Redesigning a minibinder for a HicB-like antitoxin

The target is a HicB-like antitoxin domain-containing protein from Bacteroidales.

Target sequence: MEKIIIVVGASSDSFGAYGENIDCMFGCGDTPEEAIENAIEGLRMAINSWTEEQIPDILKGEYEFDYKYDTQSILKHYLGIFTDPALKRITGINPKQLHHYASGLKKPRETQRKKIETALNRLGGQLASMKLV

Starting binder sequence: DFEELLEQYKERFEEMRKFYEKNKESMSDGMRKELKKATKQMVQYMVVFLKKYEPDENEEEIKEFLEELLKFLEEIDQ

Predicted complex (target, then binder):
């Protein structure tokens, strides 16, 4: 089964989505879900414009969608939400370095990208399980 | 229907243009690259449409849209 990888990126007030391994998938919206739906619609429109020979092989069999988030755009998003000291506590990474990743001045190595991912997932789990008094 | 498809492309382009105008300072390098790529793909489809379909009543509309797409590509490159 082939996987079509949709990359979701956040900006200040909206979301974009595109296909990493297939062309003609671009969409935007106010939520990740809207951006994804619009990217899939873009692919559907492209398929309607293609001849049989132009259809990529990945679309000719069974496939499913897989989702990833763009690290740079996610950092740009959360740098607008959290203070630098909070980002340090959450990620364990120097905020200067996180700002460099968000601006595109530097790209995080895989270990740093996974460190950011792990930290954000841990925070999300804590938030989802909270009961307040 | 070709006329419906052309209108769908125009509507999608307007959404892409609005997204760029709102987010050009905040979008990631990857997102900017993919927006440019999507616009180039629309250019390619408009060229294909000019070759496949009757040129008399749709040709001018397609050419005008093509000019808009090319202008946007120049804007993104700046």
């Amino acid at each position: 089964m082939e996987k079509i990888i949709i990359v979701v990126g956040a900006s200040s007030d909206s979301f974009g989505a595109y296909g990493e391994n297939i062309d003609c998938m671009f969409g935007c919206g106010d939520t990740p879900e809207e951006a994804i739906e619009n990217a899939i619609e873009g692919l559907r429109m492209a398929i309607n414009s293609w001849t049989e020979e132009q259809i990529p092989d990945i679309l000719k069999g069974e496939y499913e969608f897989d989702y990833k988030y763009d690290t740079q755009s996610i950092l740009k998003h959360y740098l607008g939400i959290f203070t630098d000291p909070a980002l340090k506590r959450i990620t364990g990474i120097n905020p200067k370095q996180l700002h460099h990743y968000a601006s595109g001045l530097k790209k995080p190595r895989e270990t740093q990208r996974k460190k950011i991912e792990t930290a954000l997932n841990r925070l999300g789990g804590q938030l989802a399980s909270m009961k307040l008094v | 229907d070709f006329e419906e498809l052309l209108e769908q492309y125009k509507e999608r382009f307007e959404e892409m243009r609005k997204f760029y105008e709102k987010n050009k300072e905040s979008m990631s390098d990857g997102m900017r690259k993919e927006l440019k790529k999507a616009t180039k793909q629309m250019v390619q489809y408009m060229v294909v449409f000019l070759k496949k379909y009757e040129p008399d009543e749709n040709e001018e509309e397609i050419k005008e849209f093509l000019e808009e797409l090319l202008k946007f590509l120049e804007e993104i490159d700046q």

Every structure and binding change described here is a computer prediction, not a lab measurement.

1. Does G30Y improve binding to the target? Prediction: No, it makes binding worse. G30, early in the binder's second helix, only grazes target Y18 and Q72. Tyrosine leans against Y18, but binder S26 and S28 lose their hydrogen bonds to the target's S12 backbone and D70, respectively. The ring may be too bulky to fit without shifting its surroundings.

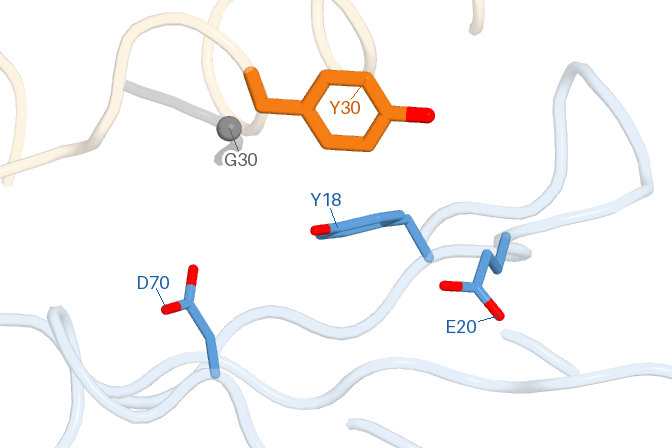
G30Y near target Y18, E20 and D70, with the old side chain gray, the new one orange and target residues blue. Throughout, dashed lines are the polar contacts of just the one model drawn; the text follows the consensus of the predictions, so the two can differ.

2. Suppose someone swaps in Y9W and F49M. Would that be an upgrade for binding? Prediction: No, more of a wash. In the binder's first helix, Y9 rests on target M45 and hydrogen-bonds to target S49. Tryptophan keeps M45 and trades the bond for contact with target A46, perhaps an even exchange. Binder F49 only brushes target S49, and methionine there makes no lasting contact.

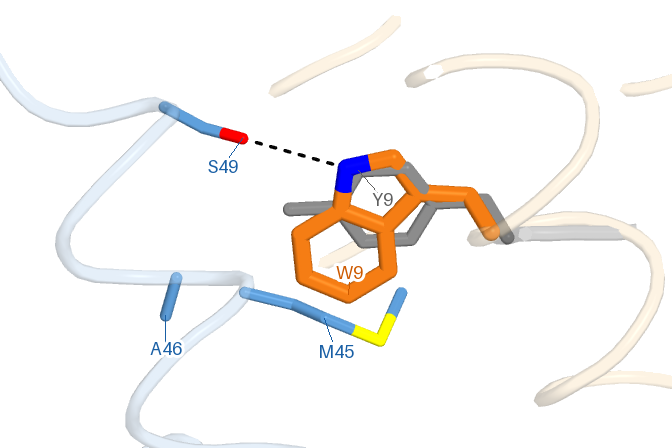
Y9W beside target M45, A46 and S49.

3. How should the L5D and R12H variant rank against the best design so far in binding the target? Prediction: Level with it. Binder R12, in the first helix, hydrogen-bonds to the backbone of target F26 and N38 and lies against target M45. Histidine keeps the F26 bond and the M45 contact, which may be enough. Aspartate at binder position 5 gives up only faint contacts with target M45 and S49.

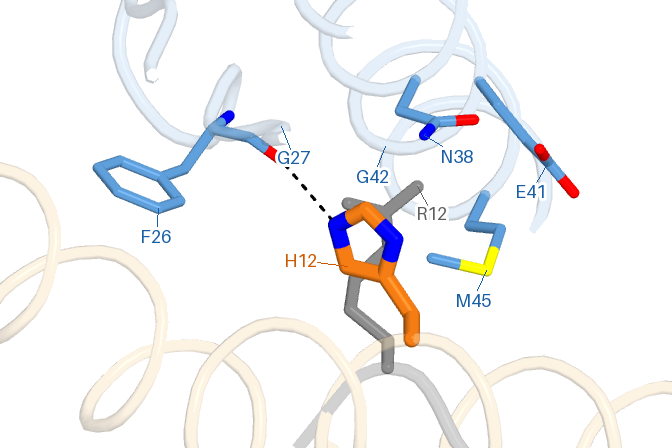
R12H among target F26, N38, G42 and M45.

4. Does F19L improve binding? Prediction: No, it weakens binding. Binder F19 reaches from the first helix onto target F15, G16, F26 and C28, a largely nonpolar patch of strand. With leucine, the model cannot place the binder reliably, so there are no new contacts to read. A broad, flat ring probably covers this surface better than a smaller, branched side chain.

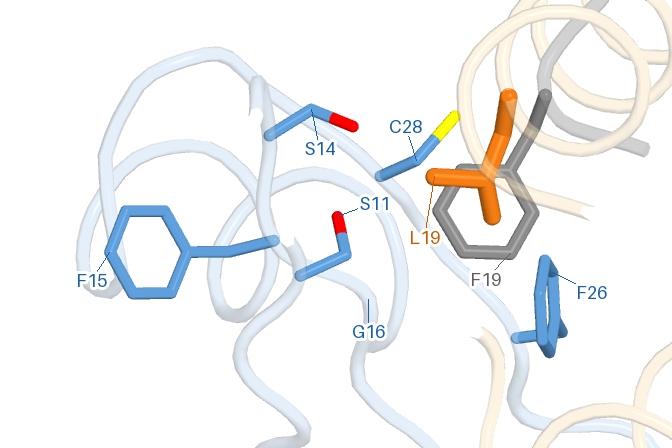
F19L with target F15, G16, F26 and C28.

5. Would swapping in G30A be an upgrade for binding? Prediction: Yes, an upgrade. Like glycine, alanine only skims target Y18. Binder Y9 and N23 gain hydrogen bonds to the target's M45 backbone and S12, while binder S28 lets go of target D70, Q72 and S73. These contacts give no clear explanation, but alanine may steady the helix without tyrosine's bulk. G30A is carried forward.

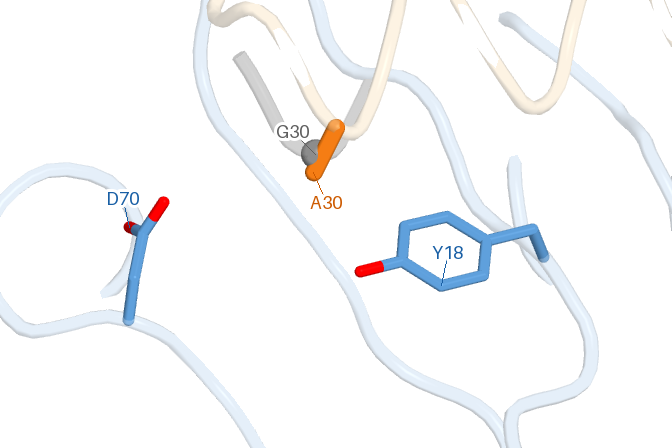
G30A near target Y18 and D70.

6. Where does the Y9F and K22E variant rank in binding? Prediction: Below the best design so far. Phenylalanine stays against target M45 but lacks the hydroxyl with which binder Y9 now bonds to that residue's backbone. K22, later in the same helix, sits loosely by target S12 and D13, and glutamate brings a negative charge near that acidic loop. Either substitution could be responsible.

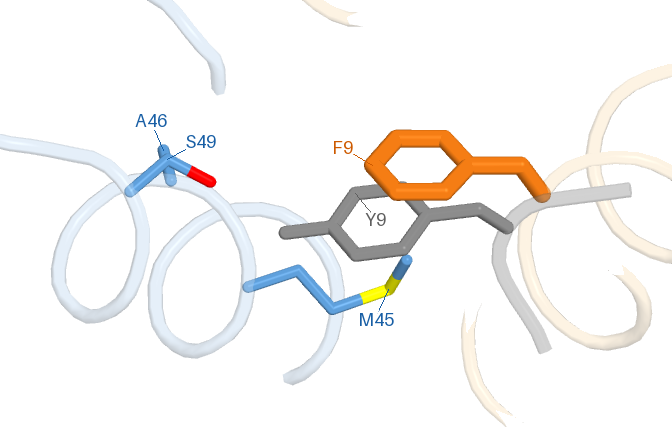
Y9F beside target M45, A46 and S49.

7. Do Q8L and L35M improve binding? Prediction: No, they make it worse. Leucine at binder position 8 touches target M45, as glutamine does, and methionine at position 35 in the second helix touches target F26, as leucine does. Binder R12 loses contact with target G42, but otherwise the contacts leave the drop unexplained.

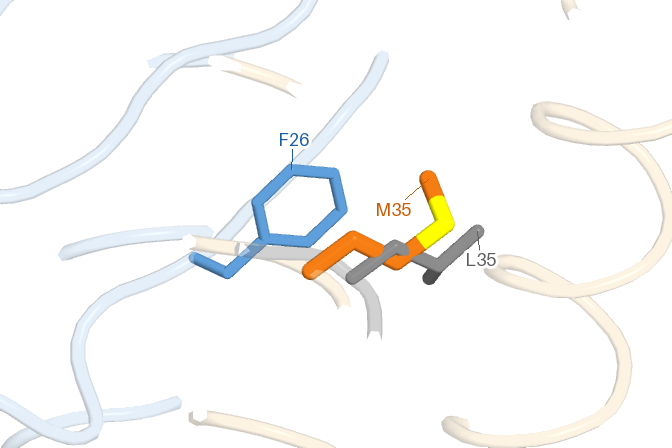
L35M next to target F26.

8. Suppose R12E goes in. Is that an upgrade for binding? Prediction: No, a downgrade. Binder R12 donates hydrogen bonds to the backbone of target F26 and N38 and lies along G42 and M45. Glutamate makes neither bond and only brushes F26, G42 and M45. Unlike arginine or histidine, it cannot normally donate to a backbone carbonyl, which probably accounts for the loss.

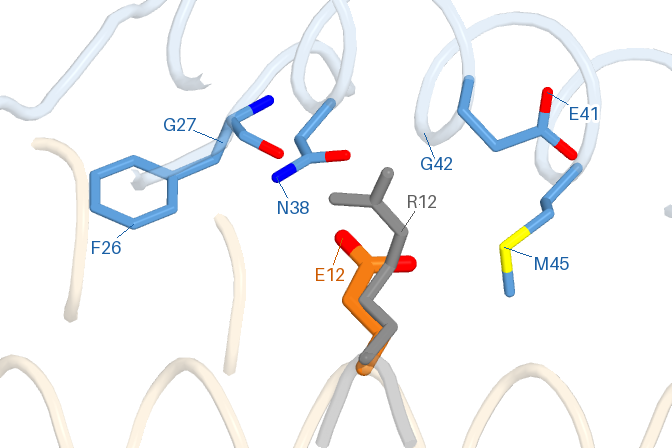
R12E among target F26, N38, G42 and M45.

9. How does the M31A and P55E variant rank in binding? Prediction: Far below the best design so far. Binder M31 stretches from the second helix across target G9, G16, Y18 and F26, while binder P55 sits in a loop with no stable target contact. The variant yields no trustworthy bound structure. Alanine may leave a gap at the interface, although losing proline could also disturb the binder's shape.

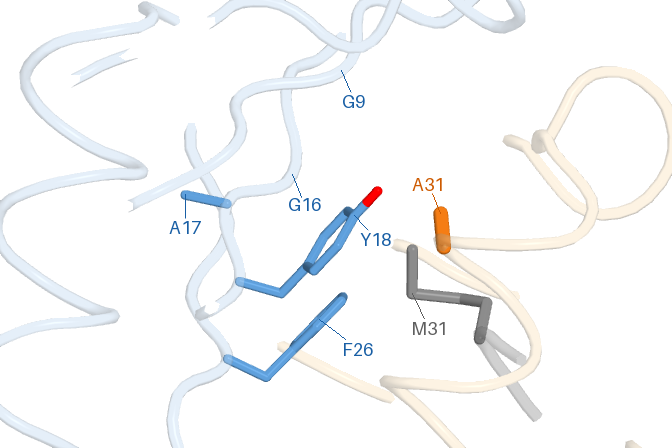
M31A facing target G9, G16, Y18 and F26.

10. Do Y9E and N23Y improve binding? Prediction: No, they make it far worse. Glutamate at binder position 9 still touches target M45 but loses the bond to its backbone. Binder N23 hydrogen-bonds along the target's S12 to S14 loop; tyrosine bonds to S11, D13 and S14 but drops S12. A charge beside nonpolar M45 or a ring crowding the loop could each be costly, and a new salt bridge from binder K18 to target D30 does not compensate.

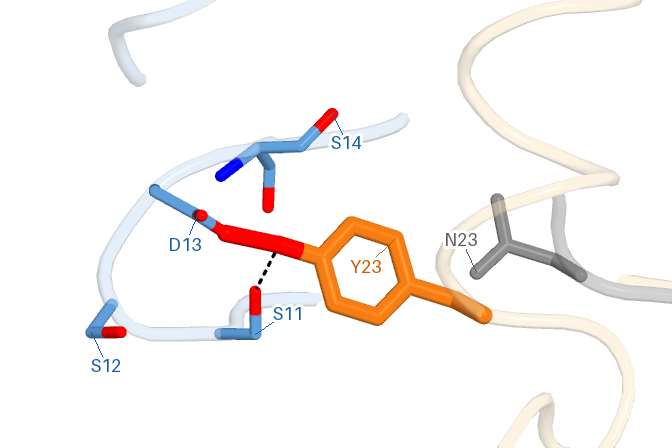
N23Y at the target loop of S11, S12, D13 and S14.

11. Would Y9M with E15K be an upgrade for binding? Prediction: No, about even. Methionine at binder position 9 keeps the target M45 contact without the hydrogen bond, so that bond appears dispensable. At position 15, also in the first helix, lysine grazes target C28 and N38 much as glutamate does, and brushes the target's E34 without forming a salt bridge.

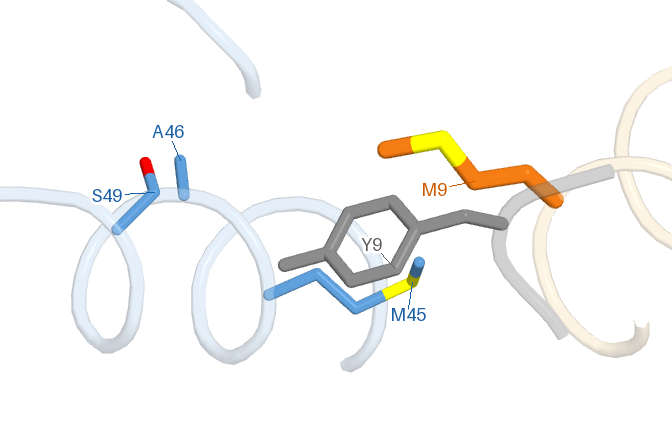
Y9M beside target M45, A46 and S49.

12. How should the E15M and Y45F variant rank in binding? Prediction: Above the best design so far. Methionine turns binder position 15's glancing contacts with target C28 and N38 into firm ones. In the second helix, Y45 by now rests only on target S49, whereas phenylalanine also reaches C24, A46 and W50. Binder S28 regains its bond to target D70. Both substitutions plausibly improve nonpolar packing, though their effects cannot be separated, and both are kept.

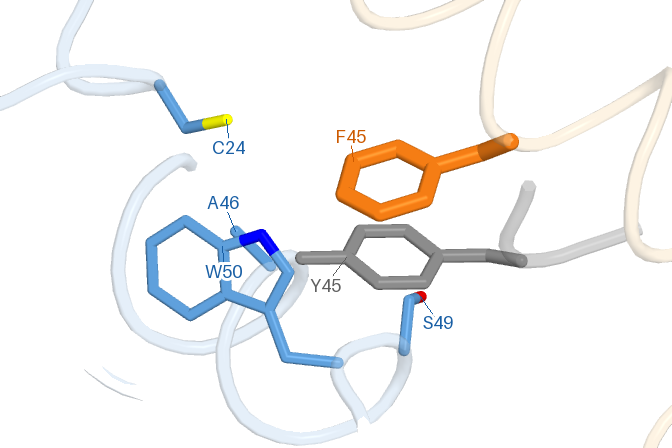
Y45F among target C24, A46, S49 and W50.

13. Do R12A and E34D improve binding? Prediction: No, they weaken it greatly. Alanine cannot supply binder R12's hydrogen bonds to the target backbone, and aspartate shortens binder E34, which lies against target Y18 and F26. No dependable binding arrangement emerges. The result fits a need for a donor at position 12, but E34D may share the blame.

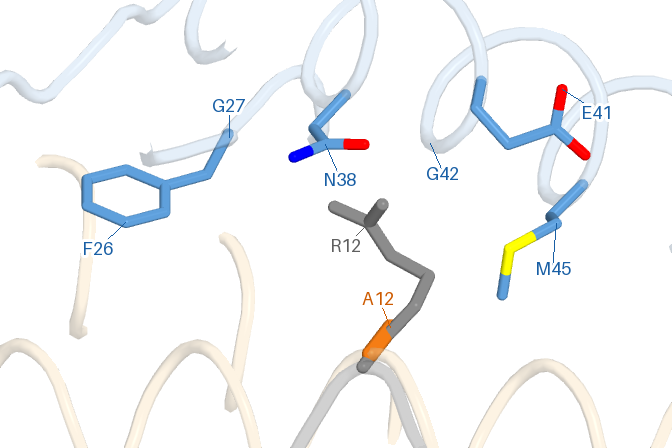
R12A among target F26, N38, G42 and M45.

14. Suppose someone swaps in Y9H and F45I. Would binding benefit? Prediction: No, a downgrade. Histidine preserves binder Y9's contact with target M45 and its current hydrogen bond to target S49. Isoleucine at binder position 45 keeps target A46 and S49 but loses C24 and W50. That shorter reach is the likelier cause, although contacts also shift elsewhere.

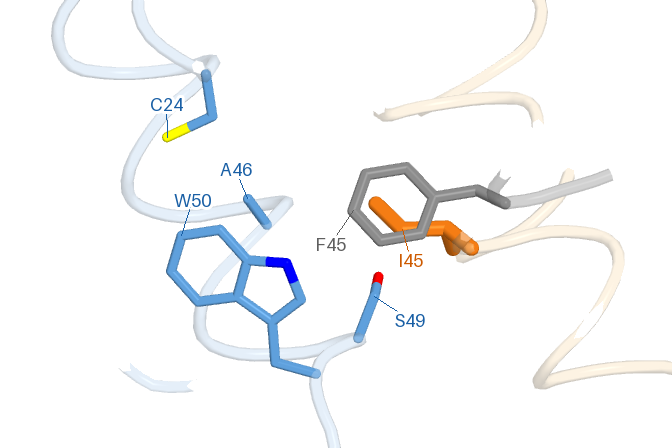
F45I among target C24, A46, S49 and W50.

15. Where does the V47L variant rank in binding? Prediction: Level with the best design so far. Neither valine nor leucine at this position in the binder's second helix makes lasting contact with the target. A conservative change away from the interface presumably has little to alter.

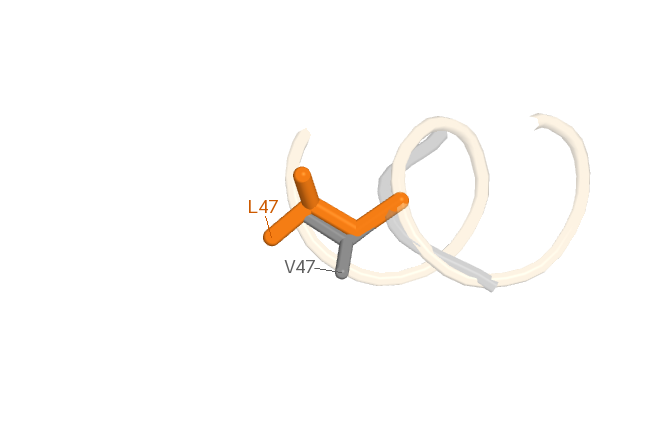
V47L, with no target residue close enough to be drawn.

16. Do M31E and E34K improve binding? Prediction: Yes. Lysine at binder position 34 keeps target Y18 and gives up F26, but now touches E20, hydrogen-bonds to the backbone of G19 and E20, and forms a salt bridge with D23. A positive charge should suit this acidic stretch. Glutamate at binder position 31 keeps target Y18, loses G16 and F26, and sits near the like-charged D70. Lysine looks like the source of the gain, but neither substitution is tested alone. Both are carried forward.

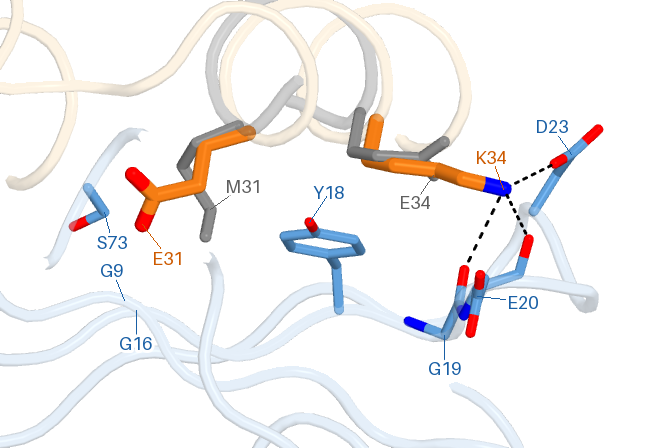
M31E and E34K near target Y18, G19, E20 and D23.

17. Would swapping in Q8E and R12H be an upgrade for binding? Prediction: No, more of a wash. Binder position 8 trades contact with target M45 for a salt bridge to target R44, perhaps offset by repulsion from nearby target E41. Histidine at binder position 12 again keeps the target F26 backbone bond and M45 contact, while losing N38 and G42. Neither substitution is kept.

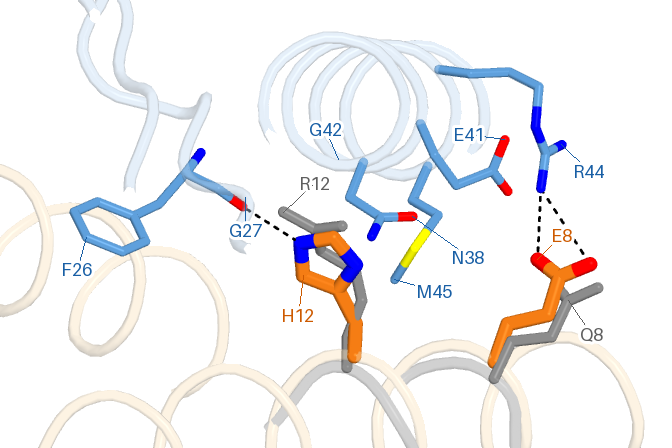
R12H and Q8E near target F26, N38, E41, R44 and M45.

The best design overall comes from trial 16 and carries E15M, G30A, M31E, E34K and Y45F. It is predicted to bind far better than the starting design, with a confidently modelled interface.

Final binder sequence: DFEELLEQYKERFEMMRKFYEKNKESMSDAERKKLKKATKQMVQFMVVFLKKYEPDENEEEIKEFLEELLKFLEEIDQ

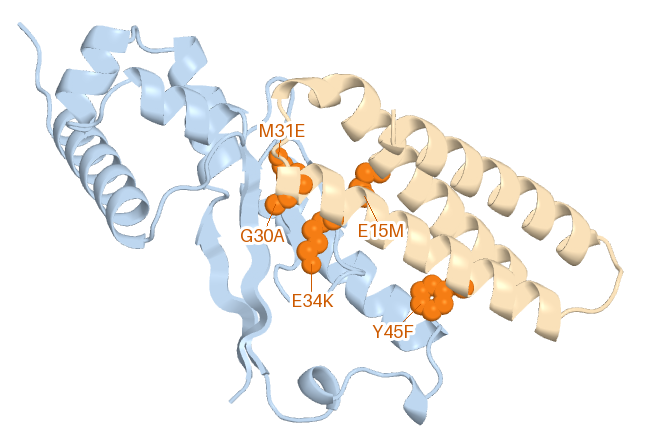
The final complex, with the target pale blue, the binder pale orange and side chains that differ from the start as orange spheres.

What does this target want from a binder? In the first helix, the predictions favor phenylalanine at position 19 over the target's F15, G16, F26 and C28 patch, and a hydrogen-bond donor at 12, arginine or histidine, facing the target's F26 backbone. Binder position 9 covers target M45, with tyrosine, tryptophan and methionine all appearing acceptable. Binder N23 and S26 hold the target's S11 to S14 loop, while binder S28 and D29 engage target D70 and Q72.

In the second helix, the predictions favor alanine at 30 beside target Y18, and lysine at 34, tested together with glutamate at 31, reaching toward target E20 and D23. They also favor phenylalanine at 45 near target W50, paired with methionine at 15 in the first helix against target C28 and N38.

On the binder, the clearest things to avoid are tyrosine at 30, glutamate at 12 and leucine at 19, each predicted to weaken binding on its own. Alanine at 12 or 31, glutamate at 9, tyrosine at 23 and isoleucine at 45 also look risky, though each is tested only alongside another substitution.